Engineer: The target is replication protein RepA from the TACK group: MRISVISEIYPGQKALLIGIVVQSLENYIIVDDGTGKARVYSDQASKFRPKTPVLVAGMVRSAEEGMREIEAEAVVDVSGISLKDLSEVRVLMAKVYDIEREMMRRDVR

The starting minibinder is: NKEEIREFAREWARRAKREFQKKKEEGDPDFPFVLPIDGFQFFIAVKKNFKTKEERELAREDFLEALQ

Modelled complex:
Amino acid sequence: MRISVISEIYPGQKALLIGIVVQSLENYIIVDDGTGKARVYSDQASKFRPKTPVLVAGMVRSAEEGMREIEAEAVVDVSGISLKDLSEVRVLMAKVYDIEREMMRRDVR
Amino acid sequence: NKEEIREFAREWARRAKREFQKKKEEGDPDFPFVLPIDGFQFFIAVKKNFKTKEERELAREDFLEALQ
């Protein structure tokens, strides 16, 4: 599972990205990762203040006029995560992803 | 203590599995990212709530076990 840059994502792609919130509105935030800006739709958008570093996971919906639109599955405030922590969290996320794939195969109803 | 850590991890896992199940039933095409994001949020929560490396490692191990 790899973190993408905003300039390289396309409609229909599932995207995982990190950037800085530059604007916060009721239904979306604008996130800038240095390669571009993305409009990220989320029910929790207003919780994220400008200048907050965030992890965004979601579906890329469009790329009109150089700005990507993302329907967020999750937006996570990463202010408390150091560069040292990133390798540990990536290991945890990879293990959890493997469990999710196994759950996808099982009928747990 | 260790029982508190296990209860914390199991509650997080139960909630994550419930959200995963809900997204799967809704047919959401994005749901493969649900549990990895919960794992990231859990990592942050563990760091906030437990101070020693031993406690944090135990919490993460218990969370992974409870997800399976």

Analyst: Every structure and outcome here is a computed prediction, not a measurement.

Engineer: Does changing Phe31 to Ile and Leu35 to Gln, in the binder's second helix, weaken binding?

Analyst: Yes, it is predicted to be weaker. Ile31 loses phenylalanine's contact with the target's Met104, and Gln35 loses leucine's contact with Met103 and backbone hydrogen bond to Glu100. Those methionines probably prefer large, nonpolar neighbors.

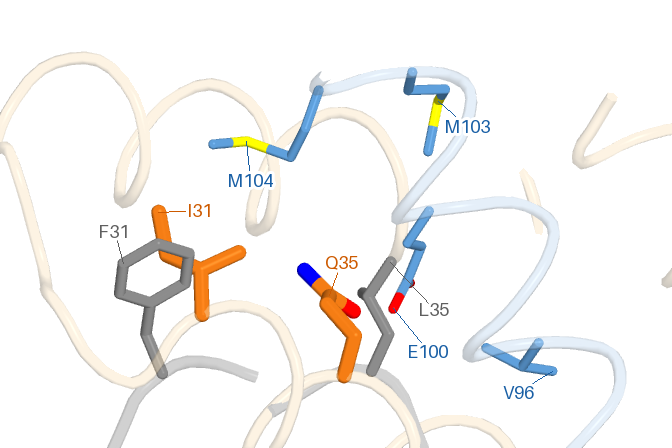
Leu35 to Gln and Phe31 to Ile near the target's Glu100, Met103 and Met104, with old side chains gray, new ones orange and target residues blue. Each close-up shows one of several predicted models, with close polar atoms joined by dashes; the discussion ignores those that don't recur across predictions.

Engineer: Is the version with Phe20 to Trp and Phe43 to Ile better than the baseline?

Analyst: No, they're predicted to be on par, so the start stays. In the first helix, Trp20 adds a hydrogen bond to the target's Glu100. In the second, Ile43 still touches the target's Ile81, Val89 and Leu92 but loses Asp85 and Glu88. The effects may cancel.

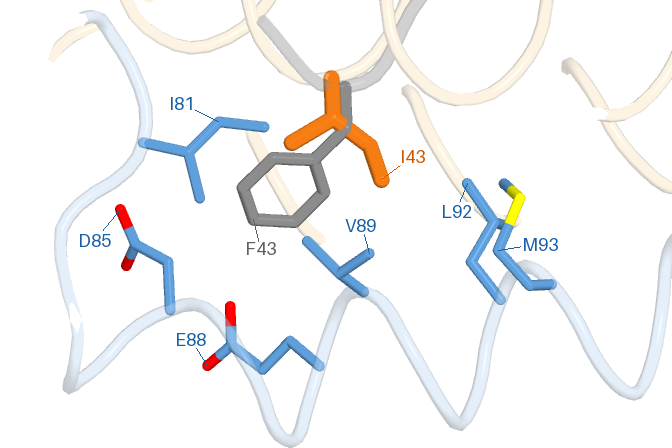
Phe43 to Ile beside the target's Ile81, Val89 and Leu92.

Engineer: What's the effect of Phe40 to Trp and Lys47 to Tyr?

Analyst: Positive, as predicted, and this becomes the baseline. Both sit in the second helix. Trp40 keeps the target's Leu55, Val89 and Met93 and hydrogen-bonds to Tyr97. Tyr47 gives up lysine's salt bridge with the target's Asp85 but lies against Asp85, Glu88 and Val89, hydrogen-bonding to Glu88. Either could be responsible.

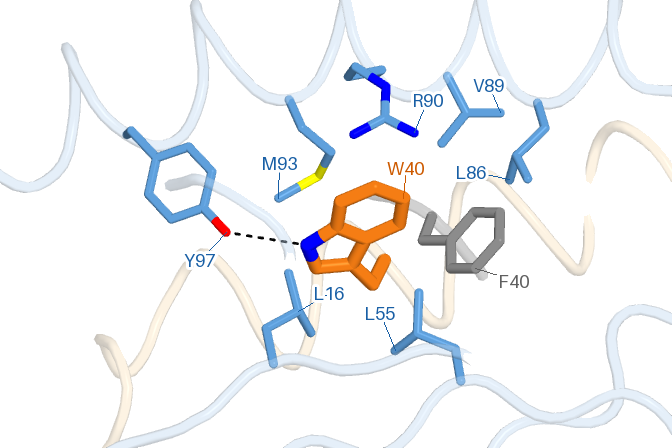
Phe40 to Trp among the target's Leu55, Met93 and Tyr97.

Engineer: Do Lys24 to Arg and Phe43 to Met make it a weaker binder?

Analyst: Yes, far weaker in the prediction. Lys24, in the first helix, hydrogen-bonds to the backbone of the target's Arg106, whereas Arg24 only grazes the target. Met43 loses the ring's contacts with the target's Met93 and Val96.

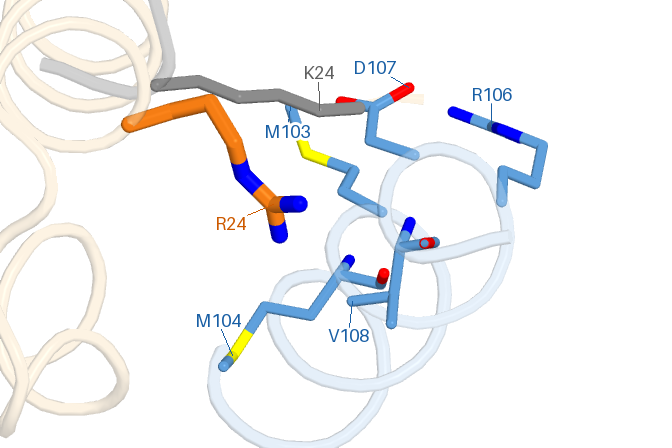
Lys24 to Arg near the target's Met103, Met104 and Arg106.

Engineer: Does Phe43 to Met with Gln21 to Glu beat the baseline?

Analyst: No, it's a poorer predicted binder. Position 21 hardly reaches the target either way, while Met43 again loses the target's Met93 and Val96. The repetition suggests a flexible chain covers this patch less well than a ring.

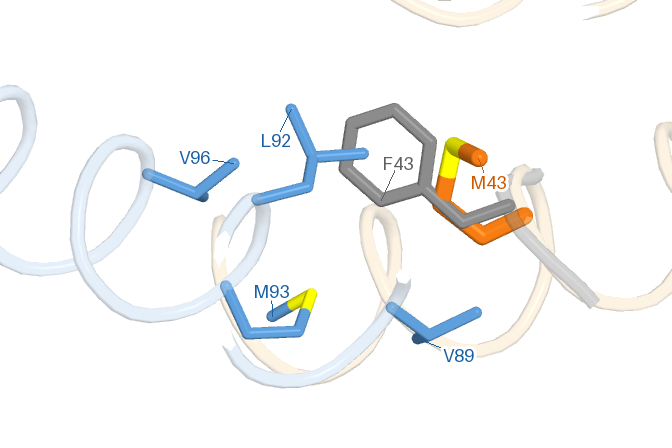
Phe43 to Met facing the target's Val89, Leu92, Met93 and Val96.

Engineer: What's the effect of Phe63 to Val and Leu67 to Glu, in the third helix?

Analyst: Strongly negative, with no reliable bound arrangement predicted. In the baseline, Leu67 rests on the target's Val96 and Ile99, an unwelcoming place for a charge. Phe63 only brushes Val96, but might support the binder's own fold.

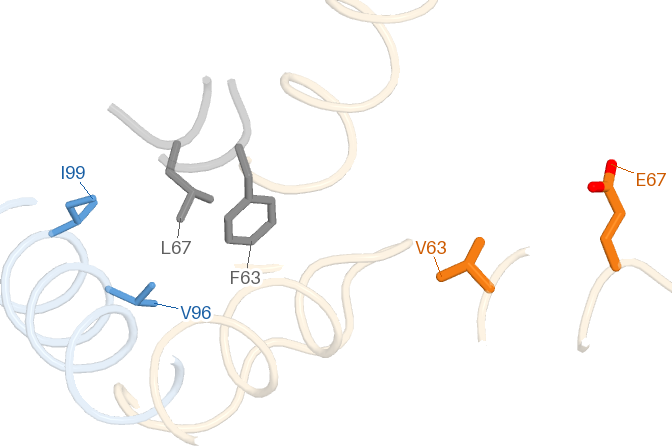
Leu67 to Glu and Phe63 to Val, overlaid on the earlier pose near the target's Val96 and Ile99.

Engineer: Do Phe43 to Trp and Arg56 to Gln weaken it?

Analyst: Yes, predicted binding falls sharply. Trp43 trades the target's Met93 and Val96 for Ile81 and Asp85, perhaps because the larger ring fits differently. In the third helix, neutral Gln56 loses arginine's salt bridge with the target's Asp85.

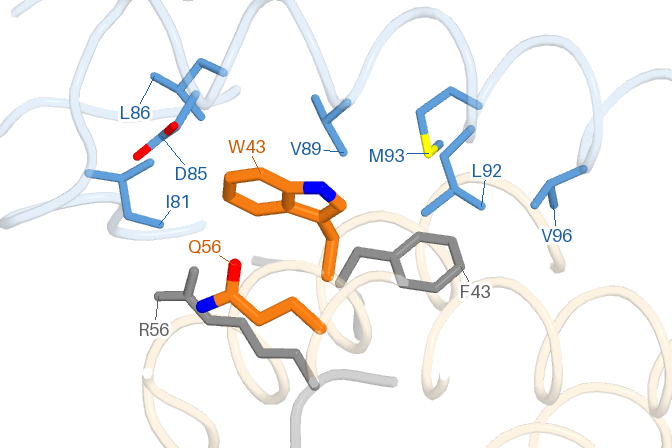
Phe43 to Trp and Arg56 to Gln around the target's Asp85, Val89 and Leu92.

Engineer: Is the design with Leu35 to Trp, Phe43 to Tyr, Arg60 to Ile and Leu64 to Met better?

Analyst: No, it's predicted to be much poorer. Tyr43 keeps the same partners, but Trp35 loses the backbone hydrogen bond to the target's Glu100. In the third helix, Ile60 recedes from the target's Leu92, and Met64 shifts from Lys95 to Ile99. No single culprit emerges.

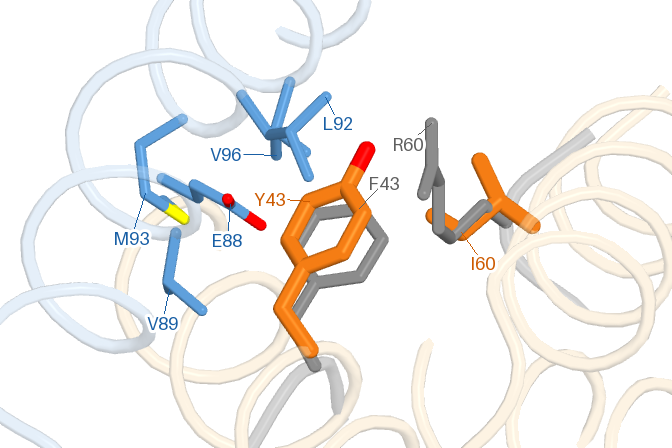
Phe43 to Tyr and Arg60 to Ile near the target's Glu88, Val89 and Leu92.

Engineer: What do Pro36 to Arg and Tyr47 to Phe do to binding?

Analyst: The prediction is negative. Arg36, in the second helix, gains a salt bridge with the target's Glu100, but the binder's Phe20 and Val34 lose their contacts with that residue. Phe47 lacks the hydroxyl that bonded to the target's Glu88. The new charge pair apparently doesn't cover these losses.

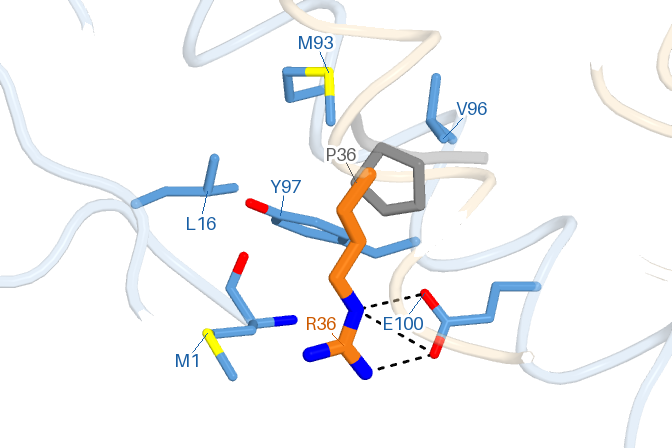
Pro36 to Arg beside the target's Tyr97 and Glu100.

Engineer: Do Ile37 to Val and Phe63 to Val make it weaker?

Analyst: Yes, much weaker in the model. The shorter Val37 scarcely reaches the target's strand at Glu73, and Val63 has no lasting contact. Such small losses don't explain the drop, though Val63 now features in two poor designs.

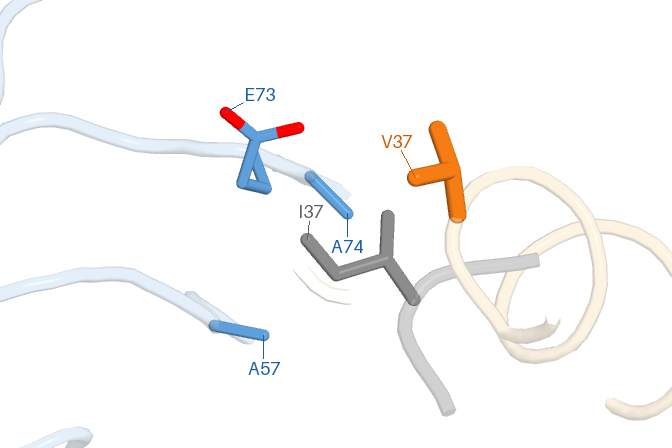
Ile37 to Val near the target's Ala57, Glu73 and Ala74.

Engineer: Is the version with Pro32 to Glu and Trp40 to Phe better?

Analyst: Yes, it's predicted to be far better and becomes the baseline. Early in the second helix, Pro32 only skims the target, while Glu32 forms a salt bridge with the target's Lys14. Phe40 gives up the bond to the target's Tyr97 but reaches Ile3 and Ile18. Charge pairing looks helpful, though the two changes aren't separated.

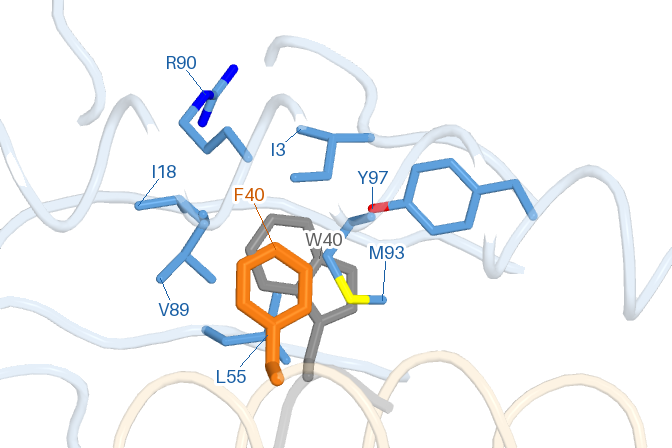
Trp40 to Phe among the target's Ile3, Ile18, Leu55 and Met93.

Engineer: What's the effect of Pro29 to Ser and Phe40 to His?

Analyst: Neutral in the prediction, so neither is kept. Ser29 preserves the hydrogen bond to the target's Lys14, which comes from the binder's backbone. His40 keeps the target's Leu55 and Met93 while losing Ile18 and Val89, so this site seems to tolerate a smaller, more polar ring.

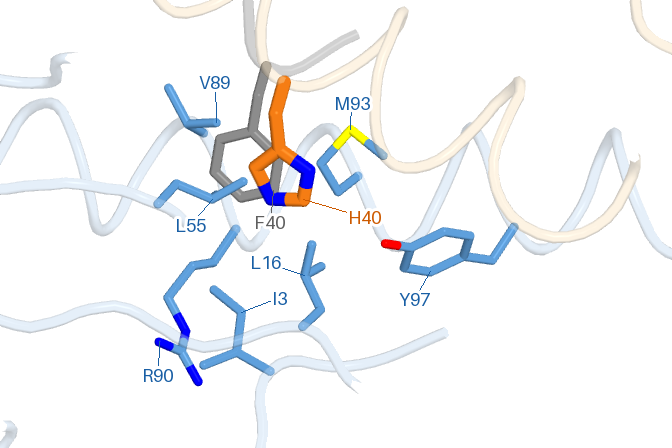
Phe40 to His beside the target's Leu16, Leu55 and Met93.

Engineer: Do Phe31 to Gln and Lys48 to Tyr weaken binding?

Analyst: Yes, predicted binding is far weaker, and the complex has no dependable pose. In the baseline, Phe31 touches the target's Met104, and Lys48, at the helix's other end, lies along the target's Gly80 and Ile81. Either loss could matter.

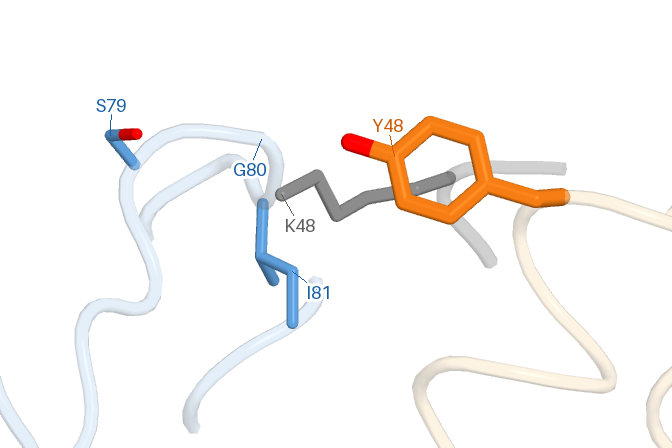
Lys48 to Tyr by the target's Ser79, Gly80 and Ile81.

Engineer: Does the design with Pro36 to Trp and Leu64 to Trp beat the baseline?

Analyst: No, it's expected to bind far more poorly. Trp36 gains the target's Met1 and Met93 but loses Glu100, and Trp64 spreads from Lys95 onto Leu92, Val96 and Ile99. Meanwhile, the binder's Phe20 loses the target's Met104, and Phe40 loses Ile18. The added bulk may displace a better fit.

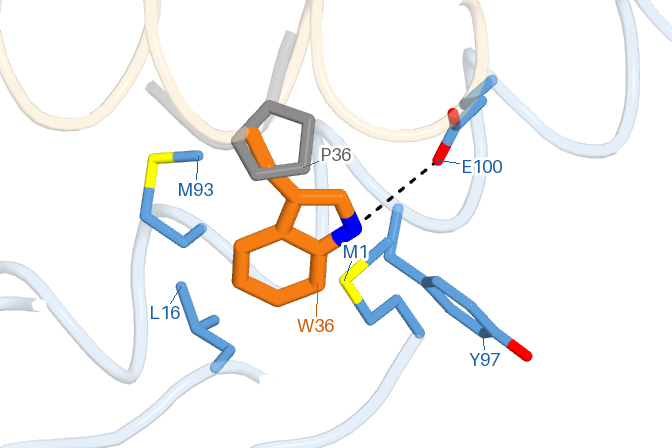
Pro36 to Trp near the target's Met1, Leu16, Met93 and Tyr97.

Engineer: What's the effect of Phe20 to Trp, Lys24 to Arg, Asp30 to His and Gln68 to Ser?

Analyst: Positive in the prediction, giving a new baseline. Trp20 hydrogen-bonds to the target's Glu100, and Arg24 pairs with its Asp107. His30 replaces a like-charge encounter with the target's Glu73 with a hydrogen bond. The terminal Ser68 trades contact with the target's Ile99 for a backbone bond to Arg106. Trp20 and Arg24 brought no gain in earlier combinations, so the credit stays with the group.

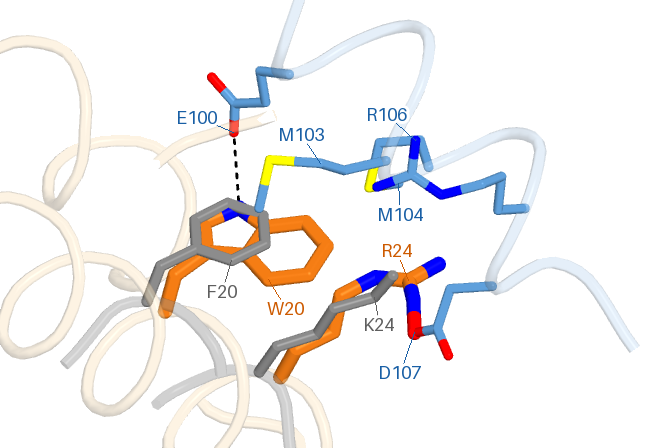
Phe20 to Trp and Lys24 to Arg along the target's Glu100, Met103, Met104 and Asp107.

Engineer: Do Arg6 to Lys, Glu11 to Asp, Trp20 to Tyr and Arg60 to Ile weaken it?

Analyst: Yes, it's predicted to be weaker. Positions 6 and 11 lie outside the interface. Tyr20 keeps the target's Met103 but loses Glu100 and Met104, and Ile60 cannot make arginine's salt bridge with the target's Glu88. Those losses are the likelier causes.

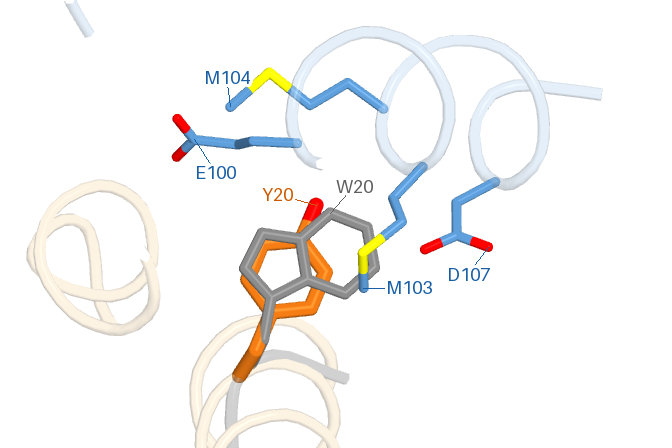
Trp20 to Tyr facing the target's Glu100, Met103 and Met104.

Engineer: Is the version with Phe31 to Glu and Pro36 to Gln better?

Analyst: No, it's a much poorer predicted binder. Glu31 makes only glancing contact with the target's Met104 and brings negative charge near Glu100. Gln36 moves from the target's Leu16 to Met93, and the binder's Trp20 loses its bond to Glu100.

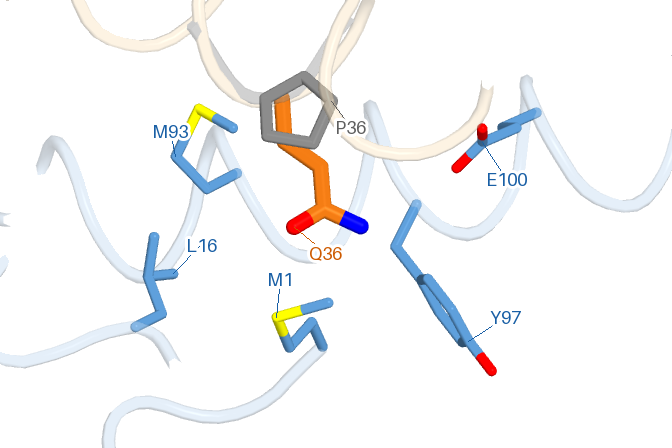
Pro36 to Gln near the target's Leu16, Met93 and Glu100.

Engineer: Which design is best overall?

Analyst: The one carrying Phe20 to Trp, Lys24 to Arg, Asp30 to His, Pro32 to Glu, Lys47 to Tyr and Gln68 to Ser, with position 40 back at Phe. It is predicted to bind far better than the start, with a confidently modelled interface: NKEEIREFAREWARRAKREWQKKREEGDPHFEFVLPIDGFQFFIAVYKNFKTKEERELAREDFLEALS

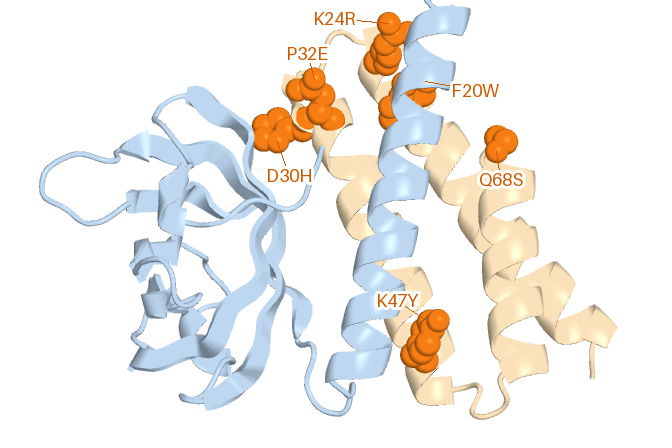
The final complex, with the target pale blue, the binder pale orange and side chains that differ from the start as orange spheres.

Engineer: What does this target want from a binder?

Analyst: The predictions favor nonpolar coverage of its helical face and neighboring strands. That means a ring at binder position 40 against Leu55 and Met93, Phe43 against Val89, Leu92 and Val96, Leu67 against Val96 and Ile99, and Trp20, Phe31 and Leu35 around Met103 and Met104.

Around that, they favor complementary polar partners: Glu32 for the target's Lys14, His30 for Glu73, Arg24 for Asp107, Arg56 for Asp85, and Tyr47 and Arg60 for Glu88.

They disfavor designs that replace the binder's Phe31 or Pro36, shrink Phe63, put a charge at 67, or put Met, Trp or Tyr at 43. Since changes always came in groups, these preferences remain inferences.